Student: The target is a pyridoxamine 5'-phosphate oxidase N-terminal domain-containing protein from Chloroflexota: MQMNPLPKEKLKDINDFLQQPLIARMATADMNGQPHVVPVWFGWDGETLWISSYSNTRKVIELEKNPKISVVIDEAKDNGENKGVIFEGVVELIREPRSFLHDQFVWIYTRYLGSDGILAAEPQSWIEDPHNLLIKLIPAKVISLYF

The starting minibinder is: SEAEIVERLADAFYSMSDPEEAIREIRRIFREAKEAGYRLGLPPLSDEQLSTKVKFFQARGRSTALIAIQQEFF

Predicted starting complex, target first:
């Protein structure tokens, strides 16, 4: 499902906003409806929200059974008019091919750690770990704040 | 609670200056979490892997530690 129609000028502003290395808060729910929310790093390519997570975590276990997600990304400014974006939709868990995962992990982690920072042993271990997967969200619904 | 375990892990990874003390505390936290019924779901980490994490998070800050811990374990 494609993103809901927004004016093209607002989409540009949203795309620019999401290029900043902001923290996303990702909400999942178990089959009983109990919500779980965690902060995550993300990448936004203009159409798809990409999030990395290890496969044996609560959020991934919940998504395997209930793939509905809500994600909020907003500013931490204290001026009362903070920009924010909420994405809703159904995710796909991407476990292959490794070359694609590798490139996406490099892209996502570089946003937060920088080109030099990702060369450290720790983020390199995340990039190479077969338990690390991608959560793919093509938003079904976009709610924007203060754009 | 998961939030308490995350906070304790972040403190152990970020705040403890002696890597050997940090590793002992991290292993204690993992053991206590398992005994309390939480599933943290990874193979045991070696001392070298834990030391690498401690050094990295101390260099990057507590916020990075919190995110990465949740990415890998929660």
């Amino acid at each position: 499902m494609q993103m809901n129609p927004l004016p093209k000028e607002k989409l540009k502003d949203i795309n620019d906003f999401l290029q900043q290395p902001l923290i996303a808060r990702m909400a999942t729910a178990d089959m009983n409806g109990q919500p779980h929310v965690v902060p995550v790093w993300f990448g936004w390519d203009g159409e798809t929200l990409w999030i990395s997570s290890y496969s044996n975590t609560r959020k991934v276990i919940e998504l395997e059974k209930n793939p509905k997600i809500s994600v909020v990304i907003d500013e931490a400014k204290d001026n009362g008019e903070n920009k924010g974006v909420i994405f809703e939709g159904v995710v796909e868990l991407i476990r292959e091919p490794r070359s694609f995962l590798h490139d996406q992990f490099v892209w996502i982690y570089t946003r937060y750690l920088g080109s030099d920072g990702i060369l450290a042993a720790e983020p390199q271990s995340w990039i190479e770990d077969p338990h690390n997967l991608l959560i793919k969200l093509i938003p079904a619904k976009v709610i924007s704040l203060y754009f | 609670s998961e939030a308490e375990i995350v906070e304790r892990l972040a403190d152990a990874f970020y705040s403890m200056s002696d890597p050997e003390e940090a590793i002992r505390e991290i292993r204690r936290i993992f053991r206590e979490a398992k005994e309390a019924g939480y599933r943290l779901g990874l193979p045991p980490l070696s001392d070298e892997q834990l030391s690498t994490k401690v050094k990295f998070f101390q260099a990057r800050g507590r916020s990075t530690a919190l995110i990465a811990i949740q990415q890998e374990f929660f």

Where do they meet?

Tutor: Mainly along the binder's third and fourth helices and its tail. On the target, the site includes strand residues H36, V38 to W41 and S52 to Y54, along with I23, R58, K59 and a largely helical stretch from Y109 to W126. The structures here are models, so every effect on binding is a prediction too. Each design modifies the template, meaning the best design so far, and is compared with it.

Student: What does T64N do, in the binder's fourth helix?

Tutor: It underperforms in silico, so T64 stays. Both side chains rest against target W41, but the more polar asparagine may suit that ring less well. Binder T52 also loses its packing against target A121 and E122.

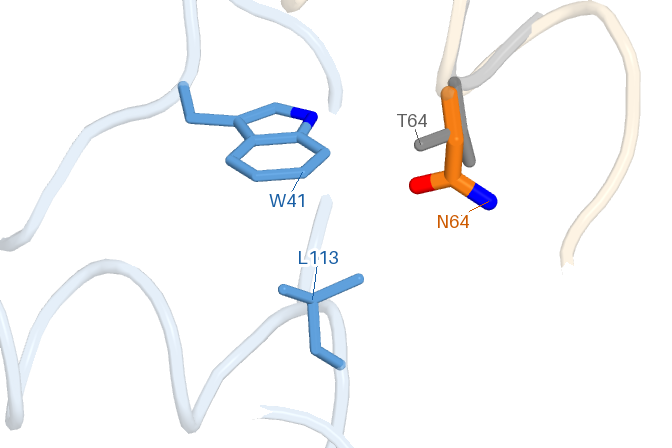
T64N near target W41 and L113, with the old side chain gray, the new one orange and target residues blue. Throughout, dashed lines are the polar contacts of just the one model drawn; only those that persist from model to model count as bonds in the text.

Student: And F73D, at the end of that helix?

Tutor: It is predicted to bind far worse and is dropped. F73 only grazes target T57, yet with aspartate no reliable pose emerges. So light a contact doesn't explain this, though exchanging a large hydrophobic ring for a charge could unsettle the helix end.

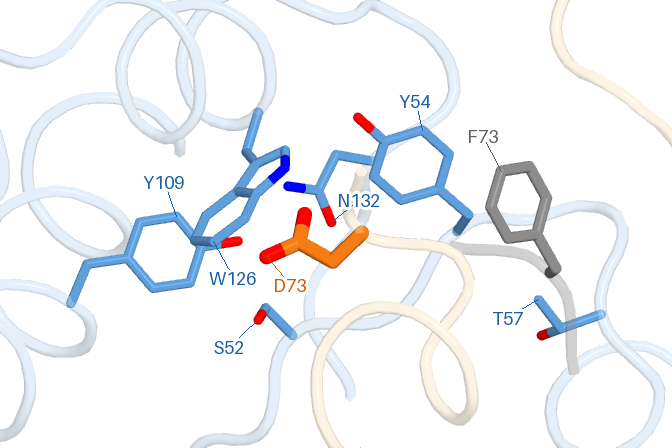
F73D laid onto the earlier pose, near target Y54, T57, Y109 and W126.

Student: What about L42N, in a loop, together with K53M in the third helix?

Tutor: The pair underperforms badly in silico, with no convincing placement on the target, and neither is kept. Binder L42 brushes target Y54 and N56, while binder K53 forms a salt bridge with target E122. Methionine cannot supply that positive charge, a plausible cause, but the substitutions' effects can't be separated.

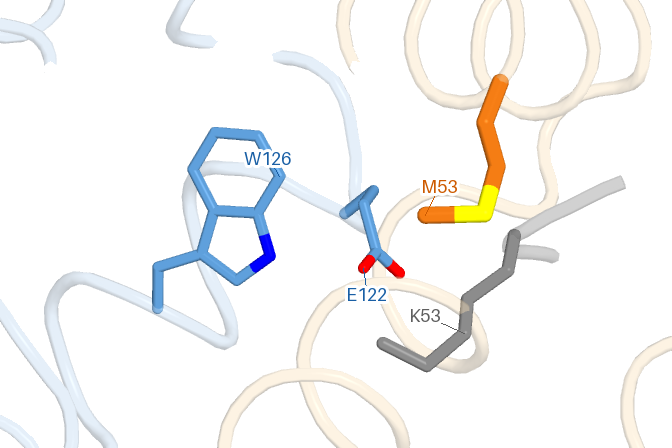
K53M laid onto the earlier pose, beside target E122 and W126.

Student: How does F56I fare, also in the third helix?

Tutor: Predicted binding is far worse, so phenylalanine remains. Its ring nestles among target L113, A120, E122, P123 and W126, whereas the isoleucine design finds no dependable pose. A shorter, branched side chain probably cannot fill that space.

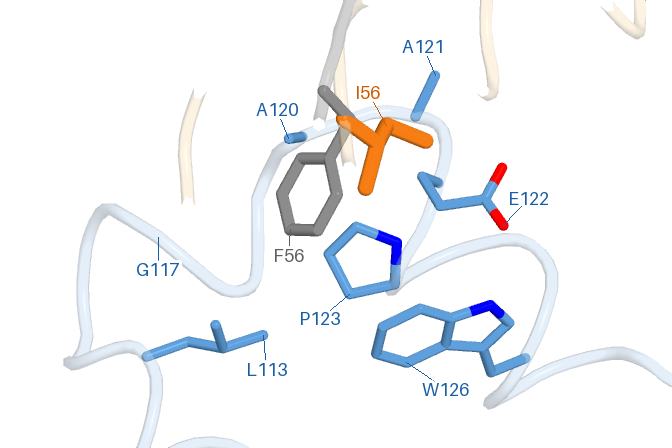
F56I laid onto the earlier pose, among target L113, A120, E122, P123 and W126.

Student: What happens with S63E, in the fourth helix?

Tutor: It outperforms the template in silico and replaces it. Serine has no lasting target contact, while glutamate just reaches target I23, and binder T52 slips off target A121. These small shifts hardly explain the gain. Glutamate's greater preference for helices may contribute.

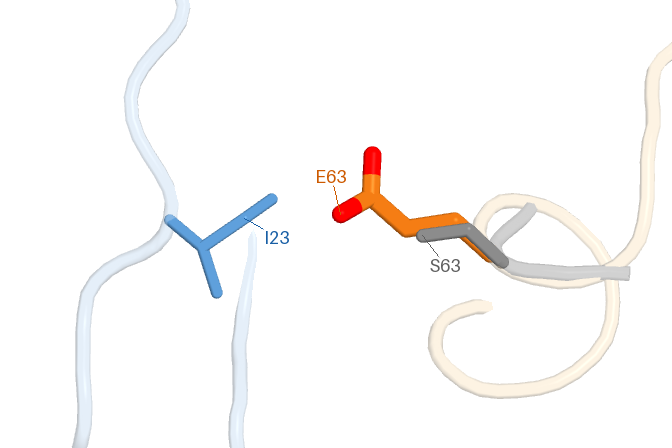
S63E beside target I23.

Student: And F74Q, at the binder's tip?

Tutor: This design is predicted to bind much worse and is set aside. F74 hydrogen-bonds backbone to backbone with target R58 and K59. Glutamine has the same backbone atoms, yet no trustworthy pose results, so the ring may help position the tail.

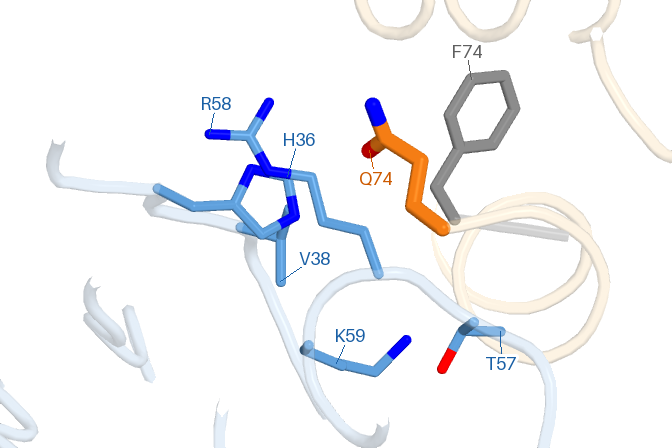
F74Q near target H36, V38, R58 and K59.

Student: What does E72F do, in the fourth helix?

Tutor: It underperforms in silico, and E72 stays. Glutamate lies against target Y54, close to the like charge of target E122. Phenylalanine removes that repulsion, keeps Y54 and adds target W126. Elsewhere, binder R39 and Q71 gain hydrogen bonds while binder G41 loses one to target N56. The contacts look mostly favorable and leave the decline unexplained, though the ring may be too bulky.

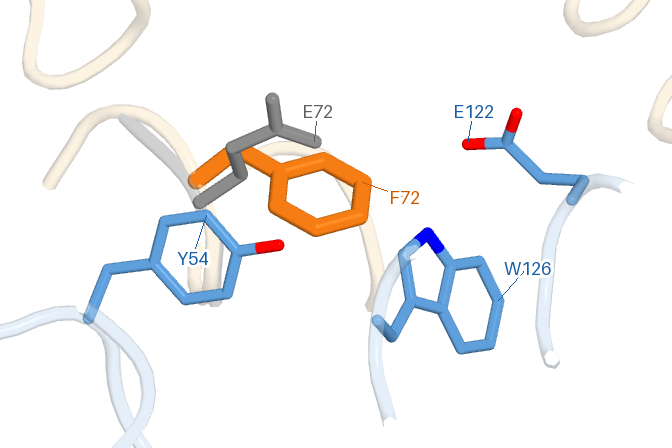
E72F among target Y54, E122 and W126.

Student: And Q70Y, in the same helix?

Tutor: Here binding is predicted to be better, making this the template. Glutamine touches target P39 and makes a backbone hydrogen bond to target K59. Tyrosine preserves both and extends onto target V38, so its ring probably covers this nonpolar patch more fully. Binder E2 also gains a hydrogen bond to target H36, while binder G41 loses its bond to target N56.

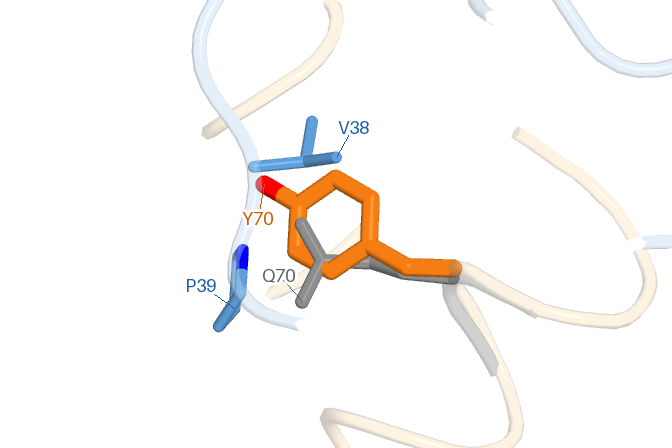
Q70Y against target V38 and P39.

Student: What about F56L?

Tutor: It underperforms by a wide margin in silico and is discarded. Leucine retains target E122, P123 and W126 but misses L113 and A120. Binder F57 loses W126 too, and new contacts from binder E72 to that tryptophan don't compensate. Together with F56I, this suggests the pocket needs the ring's breadth as well as hydrophobicity.

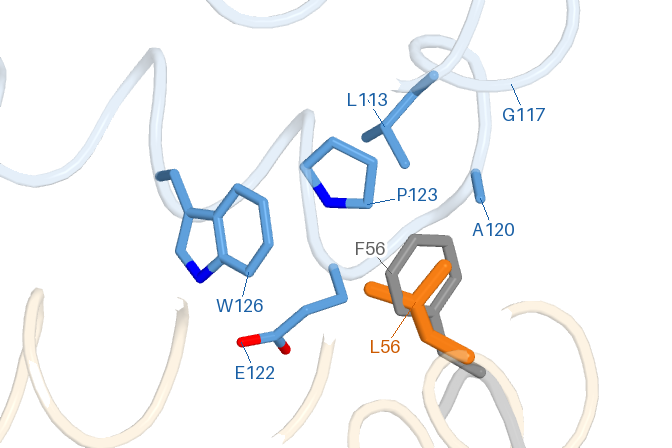
F56L among target L113, A120, E122, P123 and W126.

Student: How does I67V compare, in the fourth helix?

Tutor: It comes out about level in silico, so the template keeps isoleucine. I67 spans target I23, P39, V40 and W41, while valine reaches only V40 and W41. The extra reach seems dispensable.

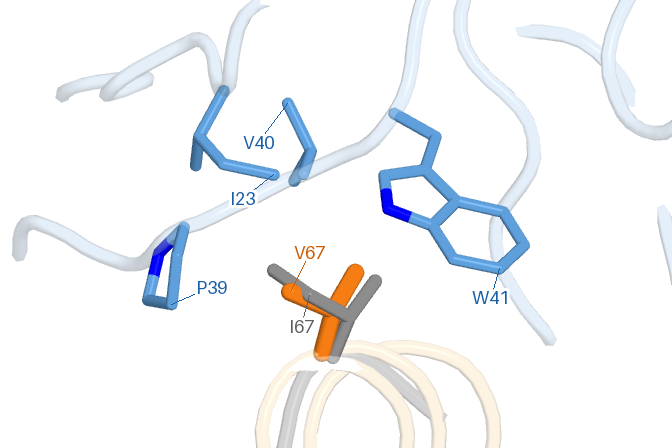
I67V beside target I23, P39, V40 and W41.

Student: What does E72Q do?

Tutor: Predicted binding is essentially unchanged, and the template stands. Glutamine still leans on target Y54 and removes the like charge near target E122, while binder R39 picks up target I61. That repulsion apparently costs little.

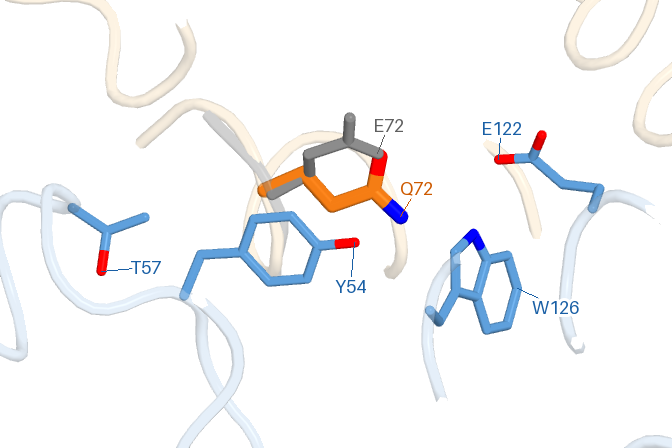
E72Q near target Y54, E122 and W126.

Student: And E72S?

Tutor: It roughly ties with the template in silico and isn't adopted. Even serine maintains the contact with target Y54. Binder R39 again meets target I61, and binder F57 gains target E122. This position seems to accept polar side chains of different sizes more readily than phenylalanine.

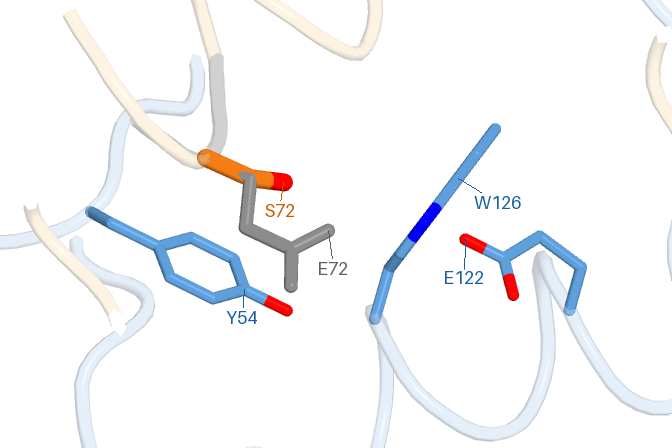
E72S near target Y54, E122 and W126.

Student: What about R39M with L42R, both in a binder loop?

Tutor: Together they outperform the template in silico, and both carry forward. Binder R39 only skims target N56, and methionine has no persistent contact. Binder L42, by now just brushing target H131, becomes an arginine lying against target Y54. Binder T52 regains target A121, while binder Q71 stops packing against Y54. Arginine pairs well with aromatic rings, which may help, but neither substitution can be credited alone.

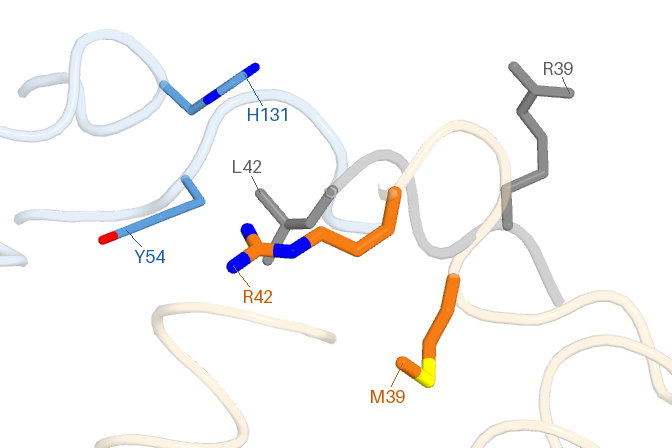
The L42R and R39M design, shown near target Y54 and H131.

Student: How does F74Y turn out?

Tutor: It is predicted to bind far worse, so F74 remains. Tyrosine keeps the backbone bond to target R58 and adds packing against target H36, V38 and R58, while binder M39 also reaches R58. Binder E2 loses H36, but the size of the drop isn't obvious from the contacts. Since glutamine fares badly too, polar groups may be unwelcome here.

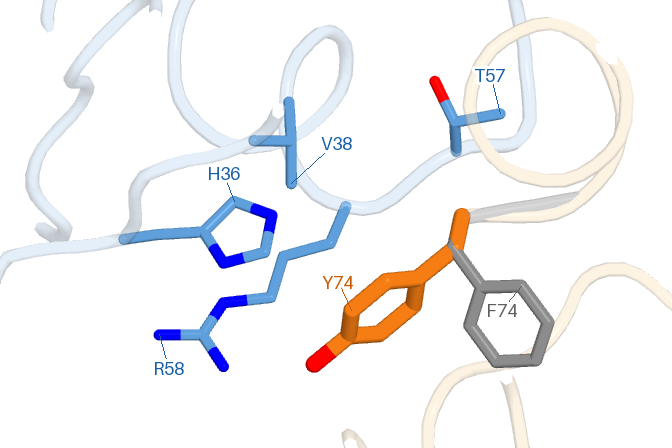
F74Y among target H36, V38, T57 and R58.

Student: And R60F, in the third helix?

Tutor: The prediction barely moves, and arginine stays. R60 lies against target L113 and hydrogen-bonds to its backbone. Phenylalanine gives up that bond but touches both L113 and target G117, while binder R42 loses target Y54. The gains and losses may simply cancel.

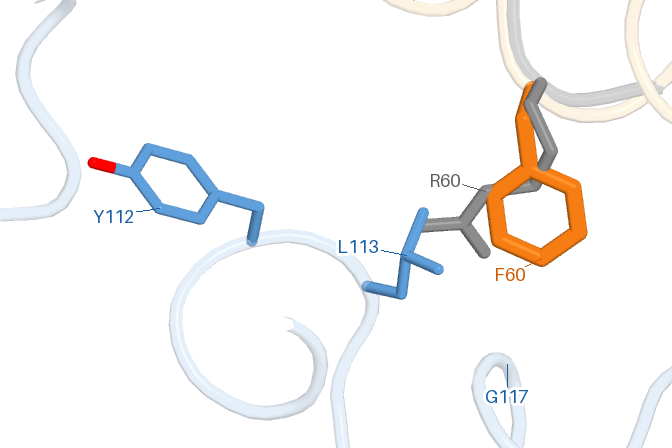
R60F near target Y112, L113 and G117.

Student: What does E2V do, in the first helix?

Tutor: It performs about the same in silico, leaving the template unchanged. Glutamate forms a salt bridge with target R58 and both touches and hydrogen-bonds to target H36. Valine makes no sustained contact, so those interactions appear to add little, perhaps because water competes for them.

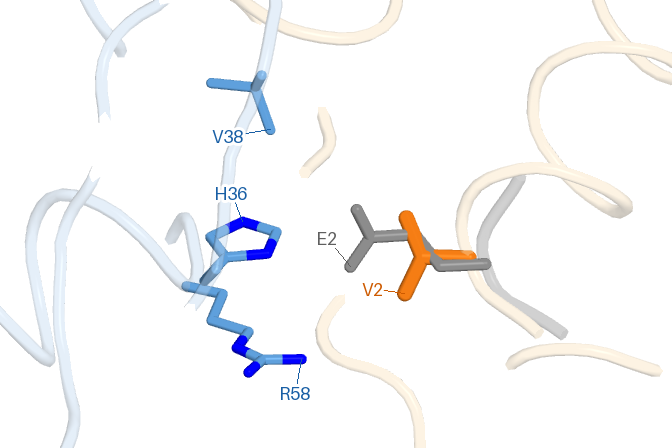
E2V near target H36, V38 and R58.

Student: Which design is best overall?

Tutor: The one carrying R39M, L42R, S63E and Q70Y. It has a confidently modeled interface and is predicted to bind far better than the start.

Its sequence is: SEAEIVERLADAFYSMSDPEEAIREIRRIFREAKEAGYMLGRPPLSDEQLSTKVKFFQARGRETALIAIYQEFF

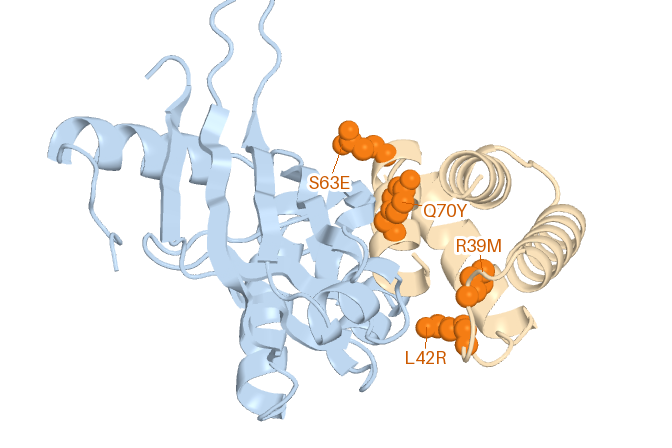
The final complex, with the target pale blue, the binder pale orange and the side chains that differ from the start as orange spheres.

Student: So what does this target want from a binder?

Tutor: The predictions favor phenylalanine at binder position 56, filling the pocket around target L113, P123 and W126, and phenylalanine at 73 and 74, where the tail meets target T57 and R58. They favor tyrosine at 70 over target V38 and P39, threonine over asparagine at 64 against target W41, and glutamate at 63. Methionine at 39 and arginine at 42 are supported only as a pair.

Binder K53's salt bridge to target E122 seems worth keeping, although it is never changed alone. Binder Q71 hydrogen-bonds to target S52, Y54 and Y109, but its importance is untested. There is latitude at binder positions 2 and 60, for valine at 67, and for polar side chains at 72.

The models argue against smaller aliphatic residues at 56, aspartate at 73, glutamine or tyrosine at 74, and phenylalanine at 72, even where the new side chain touches more of the target.